The target is a phage tail tape measure protein from an Anaerolineales bacterium, or possibly one domain of it. The site is a broad, mostly helical surface, with aliphatic and aromatic side chains interspersed with charged ones.

Target sequence: MANQEVYMDIPALLTMAKNFDQRGQTLQRVAKTLEDLSNVLKGTAFMGLVGGMALARVIDFVRPFVERTAEKYVEISSDLTTSVRAYEAGDEQGATRFY

The starting design is a three-helix minibinder of 88 residues: MDKRFVKFIAENLSDGSIEDIKKFKEAADTMKSLLEKVLEVLSSSDDDDSREVLRKLEPVVEALEELREDARNIKYLEELKKKAEEEE

Predicted complex (target, then binder):
């Protein structure tokens, strides 16, 4: 039985979910930053600079990737947290039984 | 038991979400490289507007690099889901 590589550790799973949620929130802020920077690069400050529009196109290519990744991170965090809470609720019910 | 908990977690974790994050992790190196080229172009310009964009873009590149740290966690969740399916 090779279960040492995959084991059940509730605190570790909740920490993992928290990390995914924090990463997802960070990526949401990053996506907003990319939107703002793309608009700046398309603006008058960069119209005379070689490649302002080209740089904005790169940022616009990256932004939807960041947005979708953020959504998936939040989704996995929520699914994992919900699963752990449901398990804990069942385990707490068992723990409150008298012998 | 642990087997039922593993199965419950695996069933609530979307296969699509795990696959999408794996694809995004693989693409993150490319996305980071693209943004680094933007940084490189802006770094060659010596003006306040370019420096302001550069300063705001650097944390974005760092955030994409941090996605690499999630690979081990994603692999763990994938193995957990695979184990649950084998016990079905």
């Amino acid at each position: 039985m090779a279960n040492q590589e995959v084991y059940m550790d509730i605190p570790a799973l909740l920490t993992m979910a928290k990390n995914f949620d924090q990463r997802g929130q960070t990526l949401q802020r990053v996506a907003k930053t990319l939107e703002d920077l793309s608009n700046v690069l398309k603006g008058t400050a960069f119209m005379g600079l070689v490649g302002g529009m080209a740089l904005a196109r790169v940022i616009d290519f990256v932004r939807p990737f960041v947005e979708r990744t953020a959504e998936k991170y939040v989704e996995i965090s929520s699914d994992l947290t919900t699963s752990v809470r449901a398990y804990e609720a069942g385990d707490e019910q068992g723990a409150t039984r008298f012998y | 038991m642990d087997k039922r908990f593993v199965k419950f977690i695996a069933e609530n974790l979307s296969d699509g979400s795990i696959e999408d994050i794996k694809k995004f992790k693989e693409a993150a190196d490319t996305m980071k490289s693209l943004l680094e080229k933007v940084l490189e172009v802006l770094s060659s310009s010596d003006d306040d507007d370019s420096r302001e964009v550069l300063r705001k873009l650097e944390p974005v590149v760092e955030a994409l690099e941090e996605l690499r740290e999630d690979a081990r966690n994603i692999k763990y969740l994938e193995e957990l889901k695979k184990k649950a399916e084998e016990e079905e």

All structures and binding changes here are computed by a prediction model, not measured. Each variant is compared with the baseline, the best design so far. Binder residues are spelled out (isoleucine 21), while target residues take three-letter names (Tyr73).

## Positions 21 and 60

Is isoleucine 21 to tryptophan, with valine 60 to alanine, an upgrade over the starting design? No, it's predicted to be a sideways move. In helix 2, tryptophan gives up the target's Lys72 but hydrogen-bonds to Tyr73. In helix 3, alanine only grazes Val30 and Leu34, where valine sat snugly. Gains and losses may cancel.

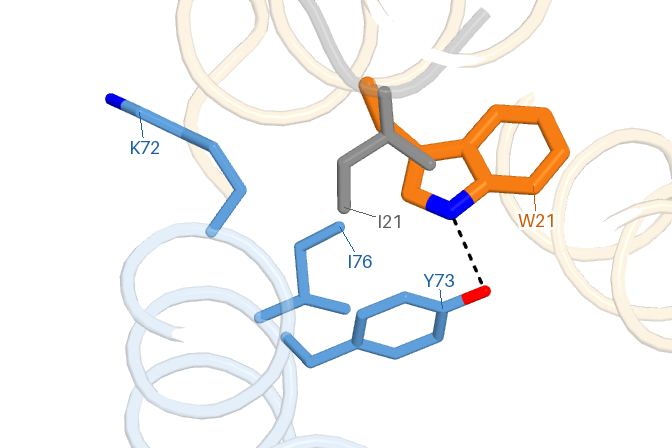
Isoleucine 21 to tryptophan beside Lys72, Tyr73 and Ile76, with the old side chain gray, the new one orange and target residues blue. Here and below, any dashes link polar atoms that lie close in one sampled model; the text follows the consensus of the predictions, so the two can differ.

## Positions 21 and 41

Would isoleucine 21 to phenylalanine, with valine 41 to methionine, tighten or loosen the grip? Loosen it, the model predicts. Phenylalanine loses Lys72 as tryptophan did, but cannot offer the hydrogen bond to Tyr73. Methionine keeps valine's contact with Leu55. Either mutation could be responsible.

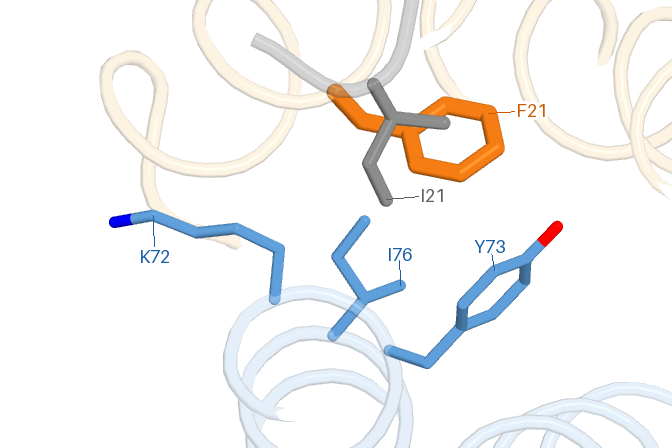
Isoleucine 21 to phenylalanine near Lys72, Tyr73 and Ile76.

## Positions 9 and 21

How do isoleucine 9 to valine and isoleucine 21 to valine rate for binding? Neutral, most likely, in the model. Position 9, in helix 1, still meets Ser83, and position 21 keeps Lys72, Tyr73 and Ile76. Each seems able to spare a methyl group.

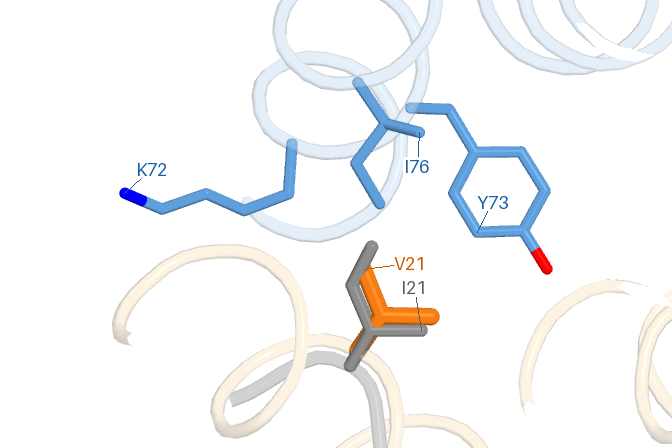
Isoleucine 21 to valine near Lys72, Tyr73 and Ile76.

## Positions 31 and 77

Would methionine 31 to isoleucine, with leucine 77 to isoleucine, make the binder better? Probably not; predicted binding is far worse. Position 31, in helix 2, loses Phe61, and position 77, in helix 3, loses Leu80. Isoleucine is just as greasy, but it branches close to the backbone and may not reach as far.

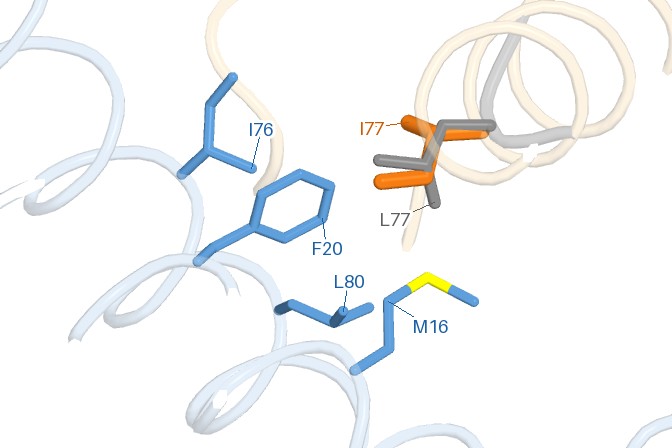
Leucine 77 to isoleucine among Met16, Phe20, Ile76 and Leu80.

## Positions 20 and 24

How do aspartate 20 to histidine and phenylalanine 24 to isoleucine look? Promising: predicted binding improves. Histidine gives up aspartate's salt bridge to Lys72, but lies against Arg68 and Lys72 and hydrogen-bonds to Thr69. Isoleucine keeps only Phe65 of phenylalanine's partners.

Shrinking position 24 may make room for histidine, one helical turn away, though neither mutation is tested alone. Both carry forward into the new baseline.

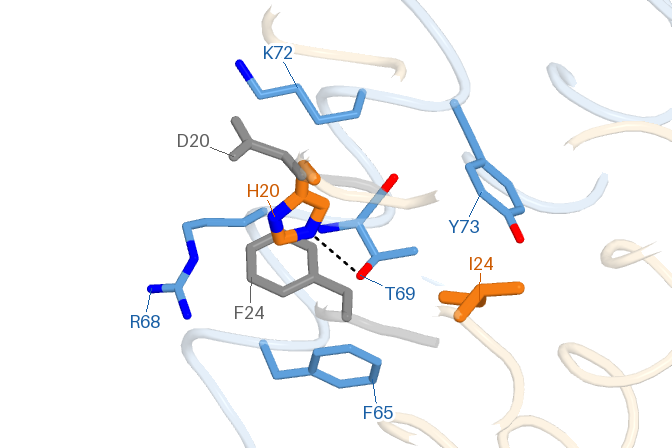
Phenylalanine 24 to isoleucine and aspartate 20 to histidine near Phe65, Arg68, Thr69 and Lys72, with the old binder laid onto the new pose.

## Positions 9 and 60

Is isoleucine 9 to tyrosine, with valine 60 to phenylalanine, an upgrade? No, it's a large predicted downgrade. Tyrosine adds Leu80, while phenylalanine trades Thr33 for Val62 and Val66. Elsewhere, the binder's serine 14 loses a backbone hydrogen bond to Asp79. The rings find new partners, but their bulk may disturb the overall fit.

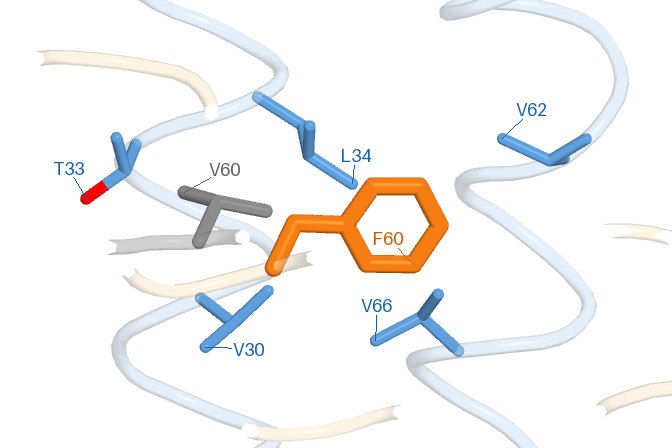
Valine 60 to phenylalanine among Val30, Thr33, Leu34, Val62 and Val66.

## Positions 2 and 49

Would aspartate 2 to tyrosine, with aspartate 49 to tyrosine, tighten or loosen the grip? The prediction is a looser grip. Position 2, near the binder's N-terminus, only brushes Tyr7 either way. Tyrosine 49, in helix 3, keeps Phe46 and adds Ala45. These contacts don't explain the decline.

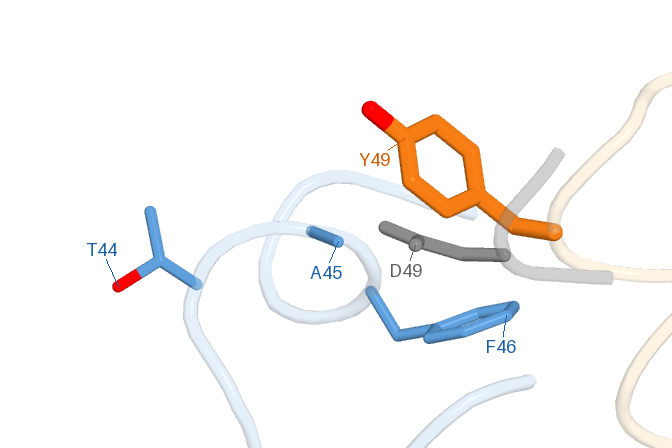
Aspartate 49 to tyrosine beside Thr44, Ala45 and Phe46.

## Positions 17 and 77

How do serine 17 to glutamate and leucine 77 to methionine rate? Harmful, most likely, by the model's estimate. Glutamate, in helix 2, loses serine's hydrogen bond to Glu75 and brings a negative charge near Asp79, which probably repels it. Methionine misses Leu80, and the binder's histidine 20 lets go of Arg68 and Thr69.

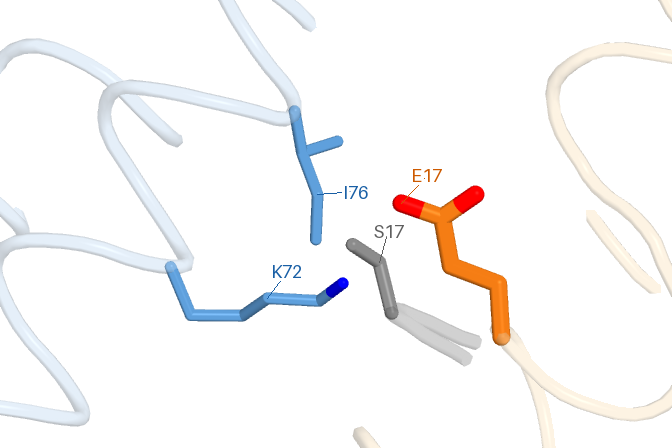
Serine 17 to glutamate near Lys72 and Ile76, with the old binder laid onto the new pose.

## Positions 6 and 57

Would valine 6 to alanine, with leucine 57 to methionine, make the binder better? Probably not; predicted binding looks unchanged. Alanine meets Tyr7, where valine had little contact with the target. Methionine, in helix 3, keeps Leu37 and reaches Ile59. These modest additions bring no evident benefit, so the baseline stays.

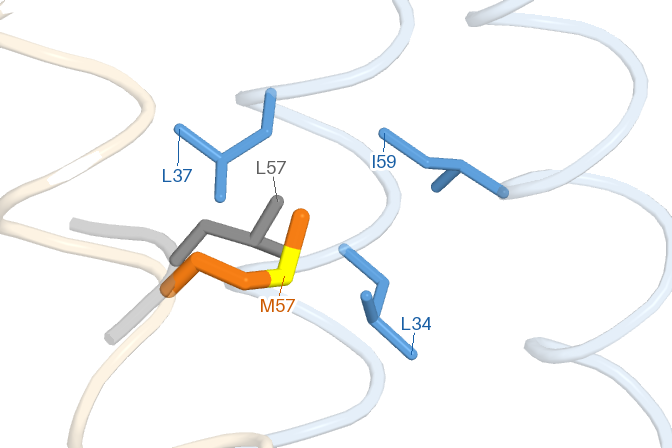
Leucine 57 to methionine near Leu34, Leu37 and Ile59.

## Positions 38 and 87

How do valine 38 to leucine and glutamate 87 to phenylalanine look? Poor; predicted binding deteriorates. Leucine meets the same Leu55 and Val58, and position 87 stays off the interface. The binder's leucine 34 loses Val62, hinting that extra bulk shifts helix 2, but the cause is uncertain.

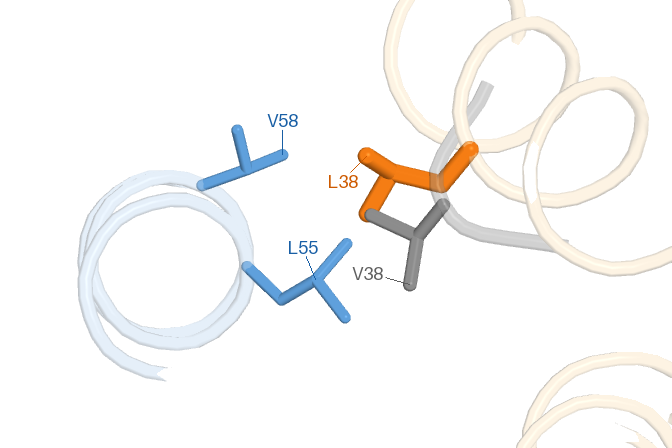
Valine 38 to leucine against Leu55 and Val58.

## Positions 31 and 64

Is methionine 31 to aspartate, with leucine 64 to phenylalanine, an upgrade? No, it's a predicted downgrade. Aspartate loses Phe61 and puts a charge beside nonpolar Val62 and Phe65, where shedding water is probably costly. Phenylalanine, in helix 3, contacts Val62 and Val66 more fully than leucine did, without rescuing the variant.

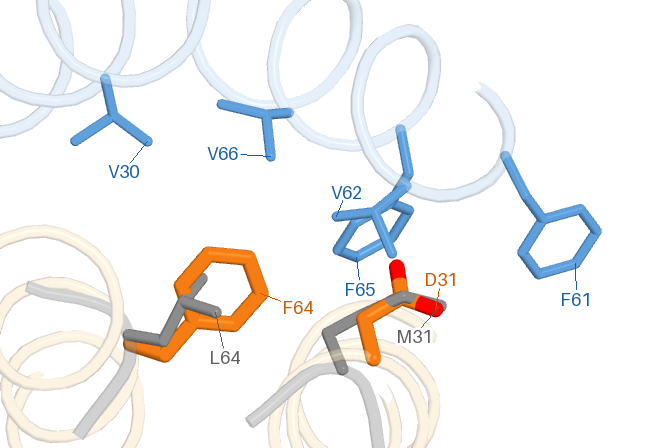
Methionine 31 to aspartate and leucine 64 to phenylalanine among Val30, Phe61, Val62, Phe65 and Val66.

## Positions 14 and 74

Would serine 14 to tyrosine, with isoleucine 74 to leucine, tighten or loosen the grip? Loosen it, according to the model. Tyrosine, in the loop before helix 2, loses the backbone hydrogen bond to Asp79. Leucine slips away from Phe20 and Tyr73, and histidine 20 again loses Arg68 and Thr69. Any of these losses could contribute.

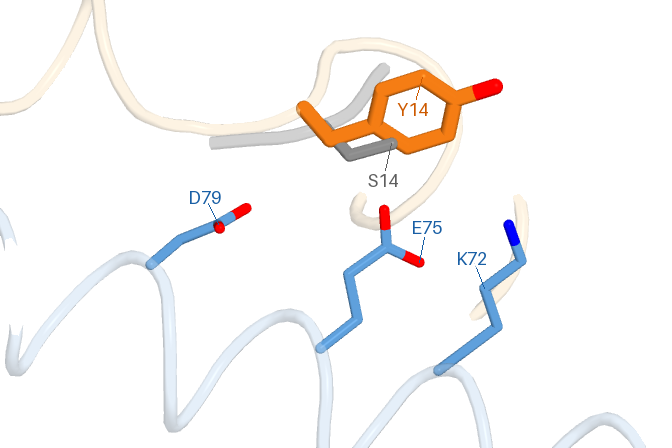
Serine 14 to tyrosine near Lys72, Glu75 and Asp79.

## Positions 5 and 27

How do phenylalanine 5 to leucine and alanine 27 to asparagine rate? Beneficial, most likely: predicted binding improves. Leucine keeps Leu13 and Tyr87 and adds Ile10 and Val84, while the binder's aspartate 2 gains a hydrogen bond to Tyr87. Asparagine, like alanine, rests against Phe65.

A smaller side chain may let helix 1 settle more snugly, although asparagine's share is unknown. Both mutations join the baseline.

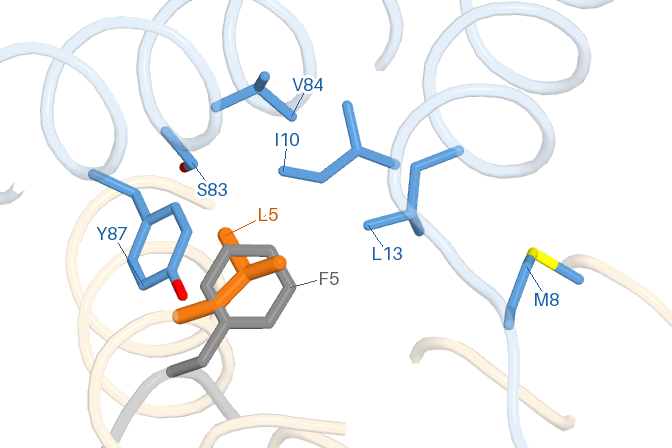
Phenylalanine 5 to leucine among Met8, Ile10, Leu13, Ser83, Val84 and Tyr87.

## Positions 6 and 9

Would valine 6 to leucine, with isoleucine 9 to valine, make the binder better? Probably not; the prediction looks unchanged. Position 6 has no lasting partner either way. Valine 9 keeps Ser83 but falls short of Leu13 and Leu80, which isoleucine reaches in this baseline. Those contacts appear dispensable.

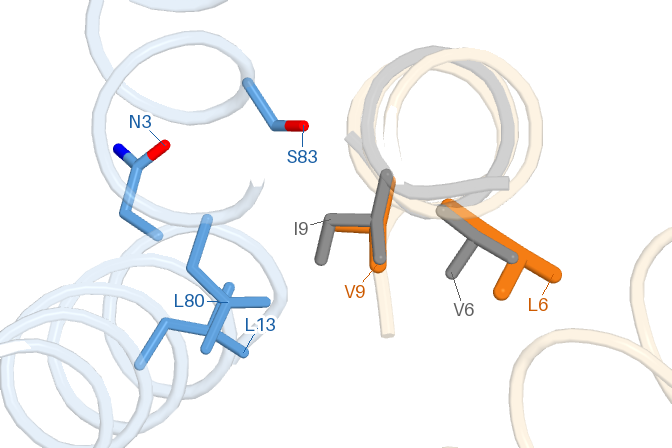
Isoleucine 9 to valine and valine 6 to leucine near Asn3, Leu13, Leu80 and Ser83.

## Positions 2 and 6

How do aspartate 2 to asparagine and valine 6 to leucine look? Unremarkable, with predicted binding unchanged. Asparagine preserves the hydrogen bond to Tyr87, suggesting that no charge is needed there. Leucine 6 again stays clear of the target.

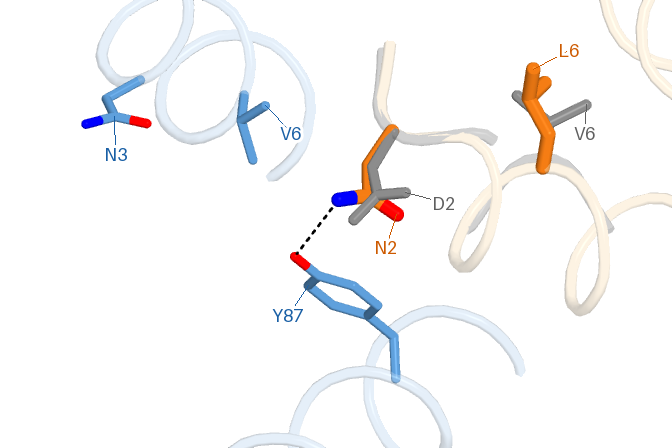
Aspartate 2 to asparagine and valine 6 to leucine near Asn3, Val6 and Tyr87.

## Positions 77 and 87

Is leucine 77 to asparagine, with glutamate 87 to isoleucine, an upgrade? No, it's a steep predicted downgrade. Asparagine loses Met16, Phe20 and Leu80 altogether, while position 87 remains off the interface. The likeliest cause is a polar amide replacing leucine in a hydrophobic cluster.

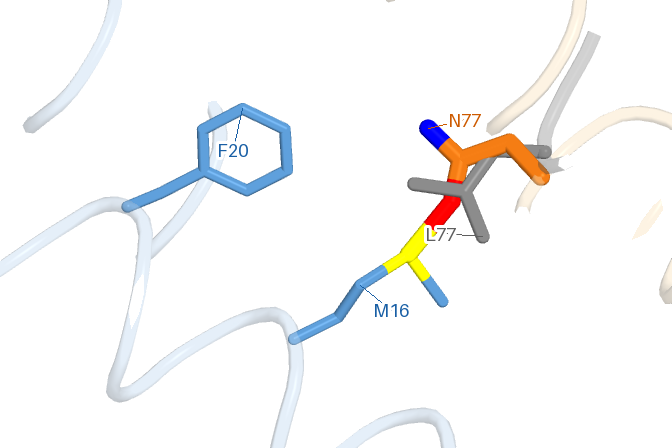
Leucine 77 to asparagine near Met16 and Phe20, with the old binder laid onto the new pose.

## Positions 2 and 45

Would aspartate 2 to asparagine, with serine 45 to isoleucine, tighten or loosen the grip? Neither, the model suggests. Asparagine again holds Tyr87. Isoleucine, in the loop after helix 2, meets Leu49 where serine skimmed Met47, but the binder's leucine 42 loses Phe46. It may be an even trade.

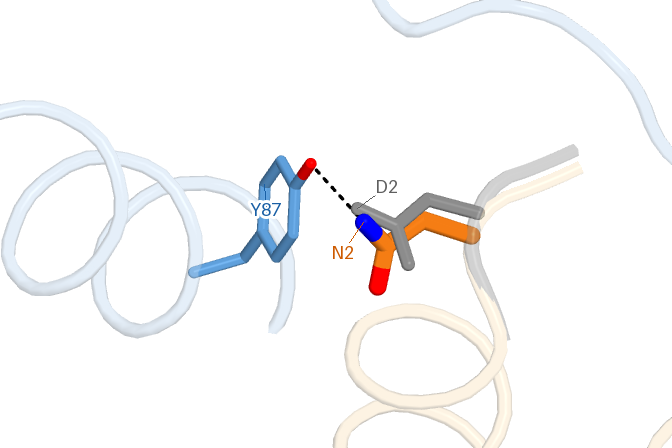
Aspartate 2 to asparagine beside Tyr87.

## Positions 9 and 27

How do isoleucine 9 to histidine and asparagine 27 to methionine rate? Harmful, most likely, for predicted binding. Histidine loses Leu13 and Leu80 and hardly reaches Ser83, while methionine keeps Phe65. The binder's aspartate 2 also loses its bond to Tyr87. Since valine is tolerated at position 9, the trouble may be a polar ring unsettling helix 1.

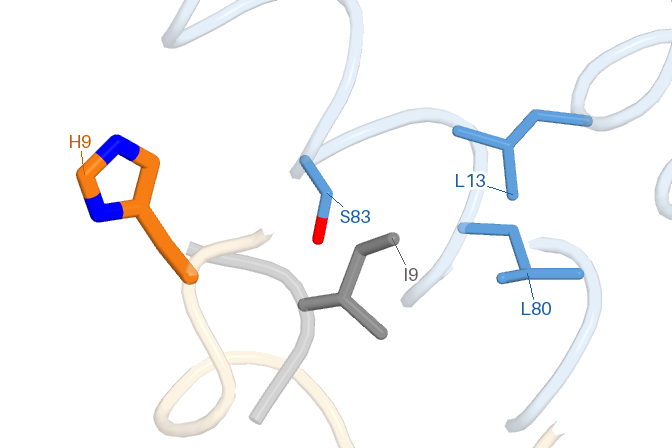
Isoleucine 9 to histidine near Leu13, Leu80 and Ser83.

## Positions 34 and 76

Would leucine 34 to lysine, with tyrosine 76 to tryptophan, make the binder better? Probably not; computed binding looks unchanged. Lysine, in helix 2, keeps Phe61 but loses Val62. Tryptophan, in helix 3, spreads from Met8 onto Leu13 and Met16, perhaps offsetting that loss. Neither carries forward.

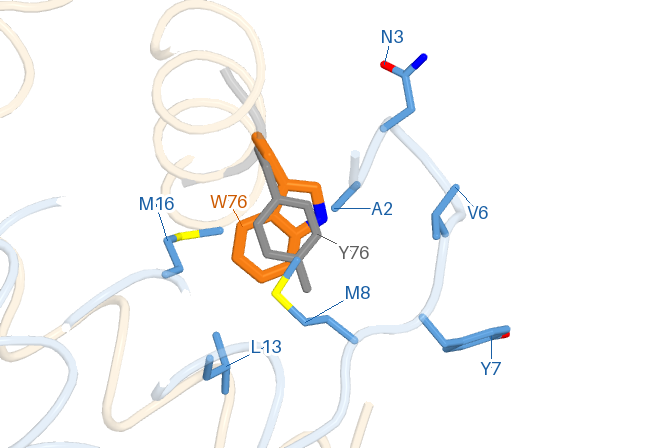
Tyrosine 76 to tryptophan near Val6, Tyr7, Met8, Leu13 and Met16.

## The resulting design

The best design carries aspartate 20 to histidine, phenylalanine 24 to isoleucine, phenylalanine 5 to leucine and alanine 27 to asparagine. It is predicted to bind better than the starting design, with a confidently modelled interface.

Its sequence: MDKRLVKFIAENLSDGSIEHIKKIKENADTMKSLLEKVLEVLSSSDDDDSREVLRKLEPVVEALEELREDARNIKYLEELKKKAEEEE

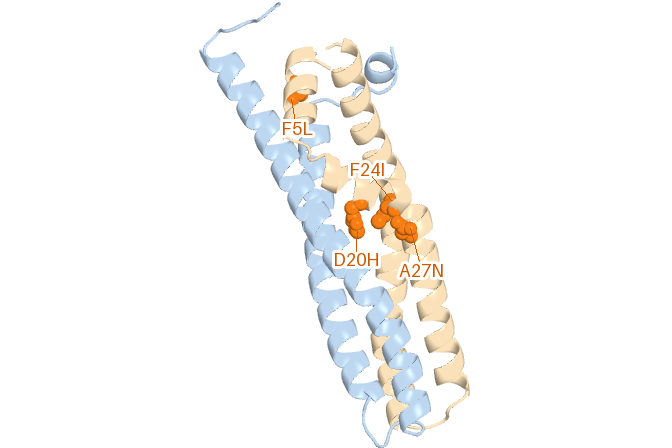
The whole final complex, with the target pale blue, the binder pale orange and side chains that differ from the start as orange spheres.

## What this target wants

The predictions favor well-fitted, medium-sized hydrophobic side chains along all three binder helices. Leucine 77 sits against Met16, Phe20 and Leu80, and methionine 31 against Phe61, Val62 and Phe65; every variant replacing either fares worse. Leucine 5 suits the patch around Ile10 and Tyr87, and isoleucine or valine serves at positions 9 and 21.

Among polar contacts, the model favors histidine 20 at Thr69, paired with isoleucine 24, along with serine 17 at Glu75 and aspartate or asparagine 2 at Tyr87. The best design also keeps salt bridges from binder positions 66, 69 and 70 to Arg23, though these go untested.

The predictions argue against polar replacements at positions 31 and 77, a negative charge at 17, and rings at 9 or 60. Because mutations come in pairs, each individual preference is an inference. Across the variants, shape and chemical fit appear to matter more than simply touching more of the target.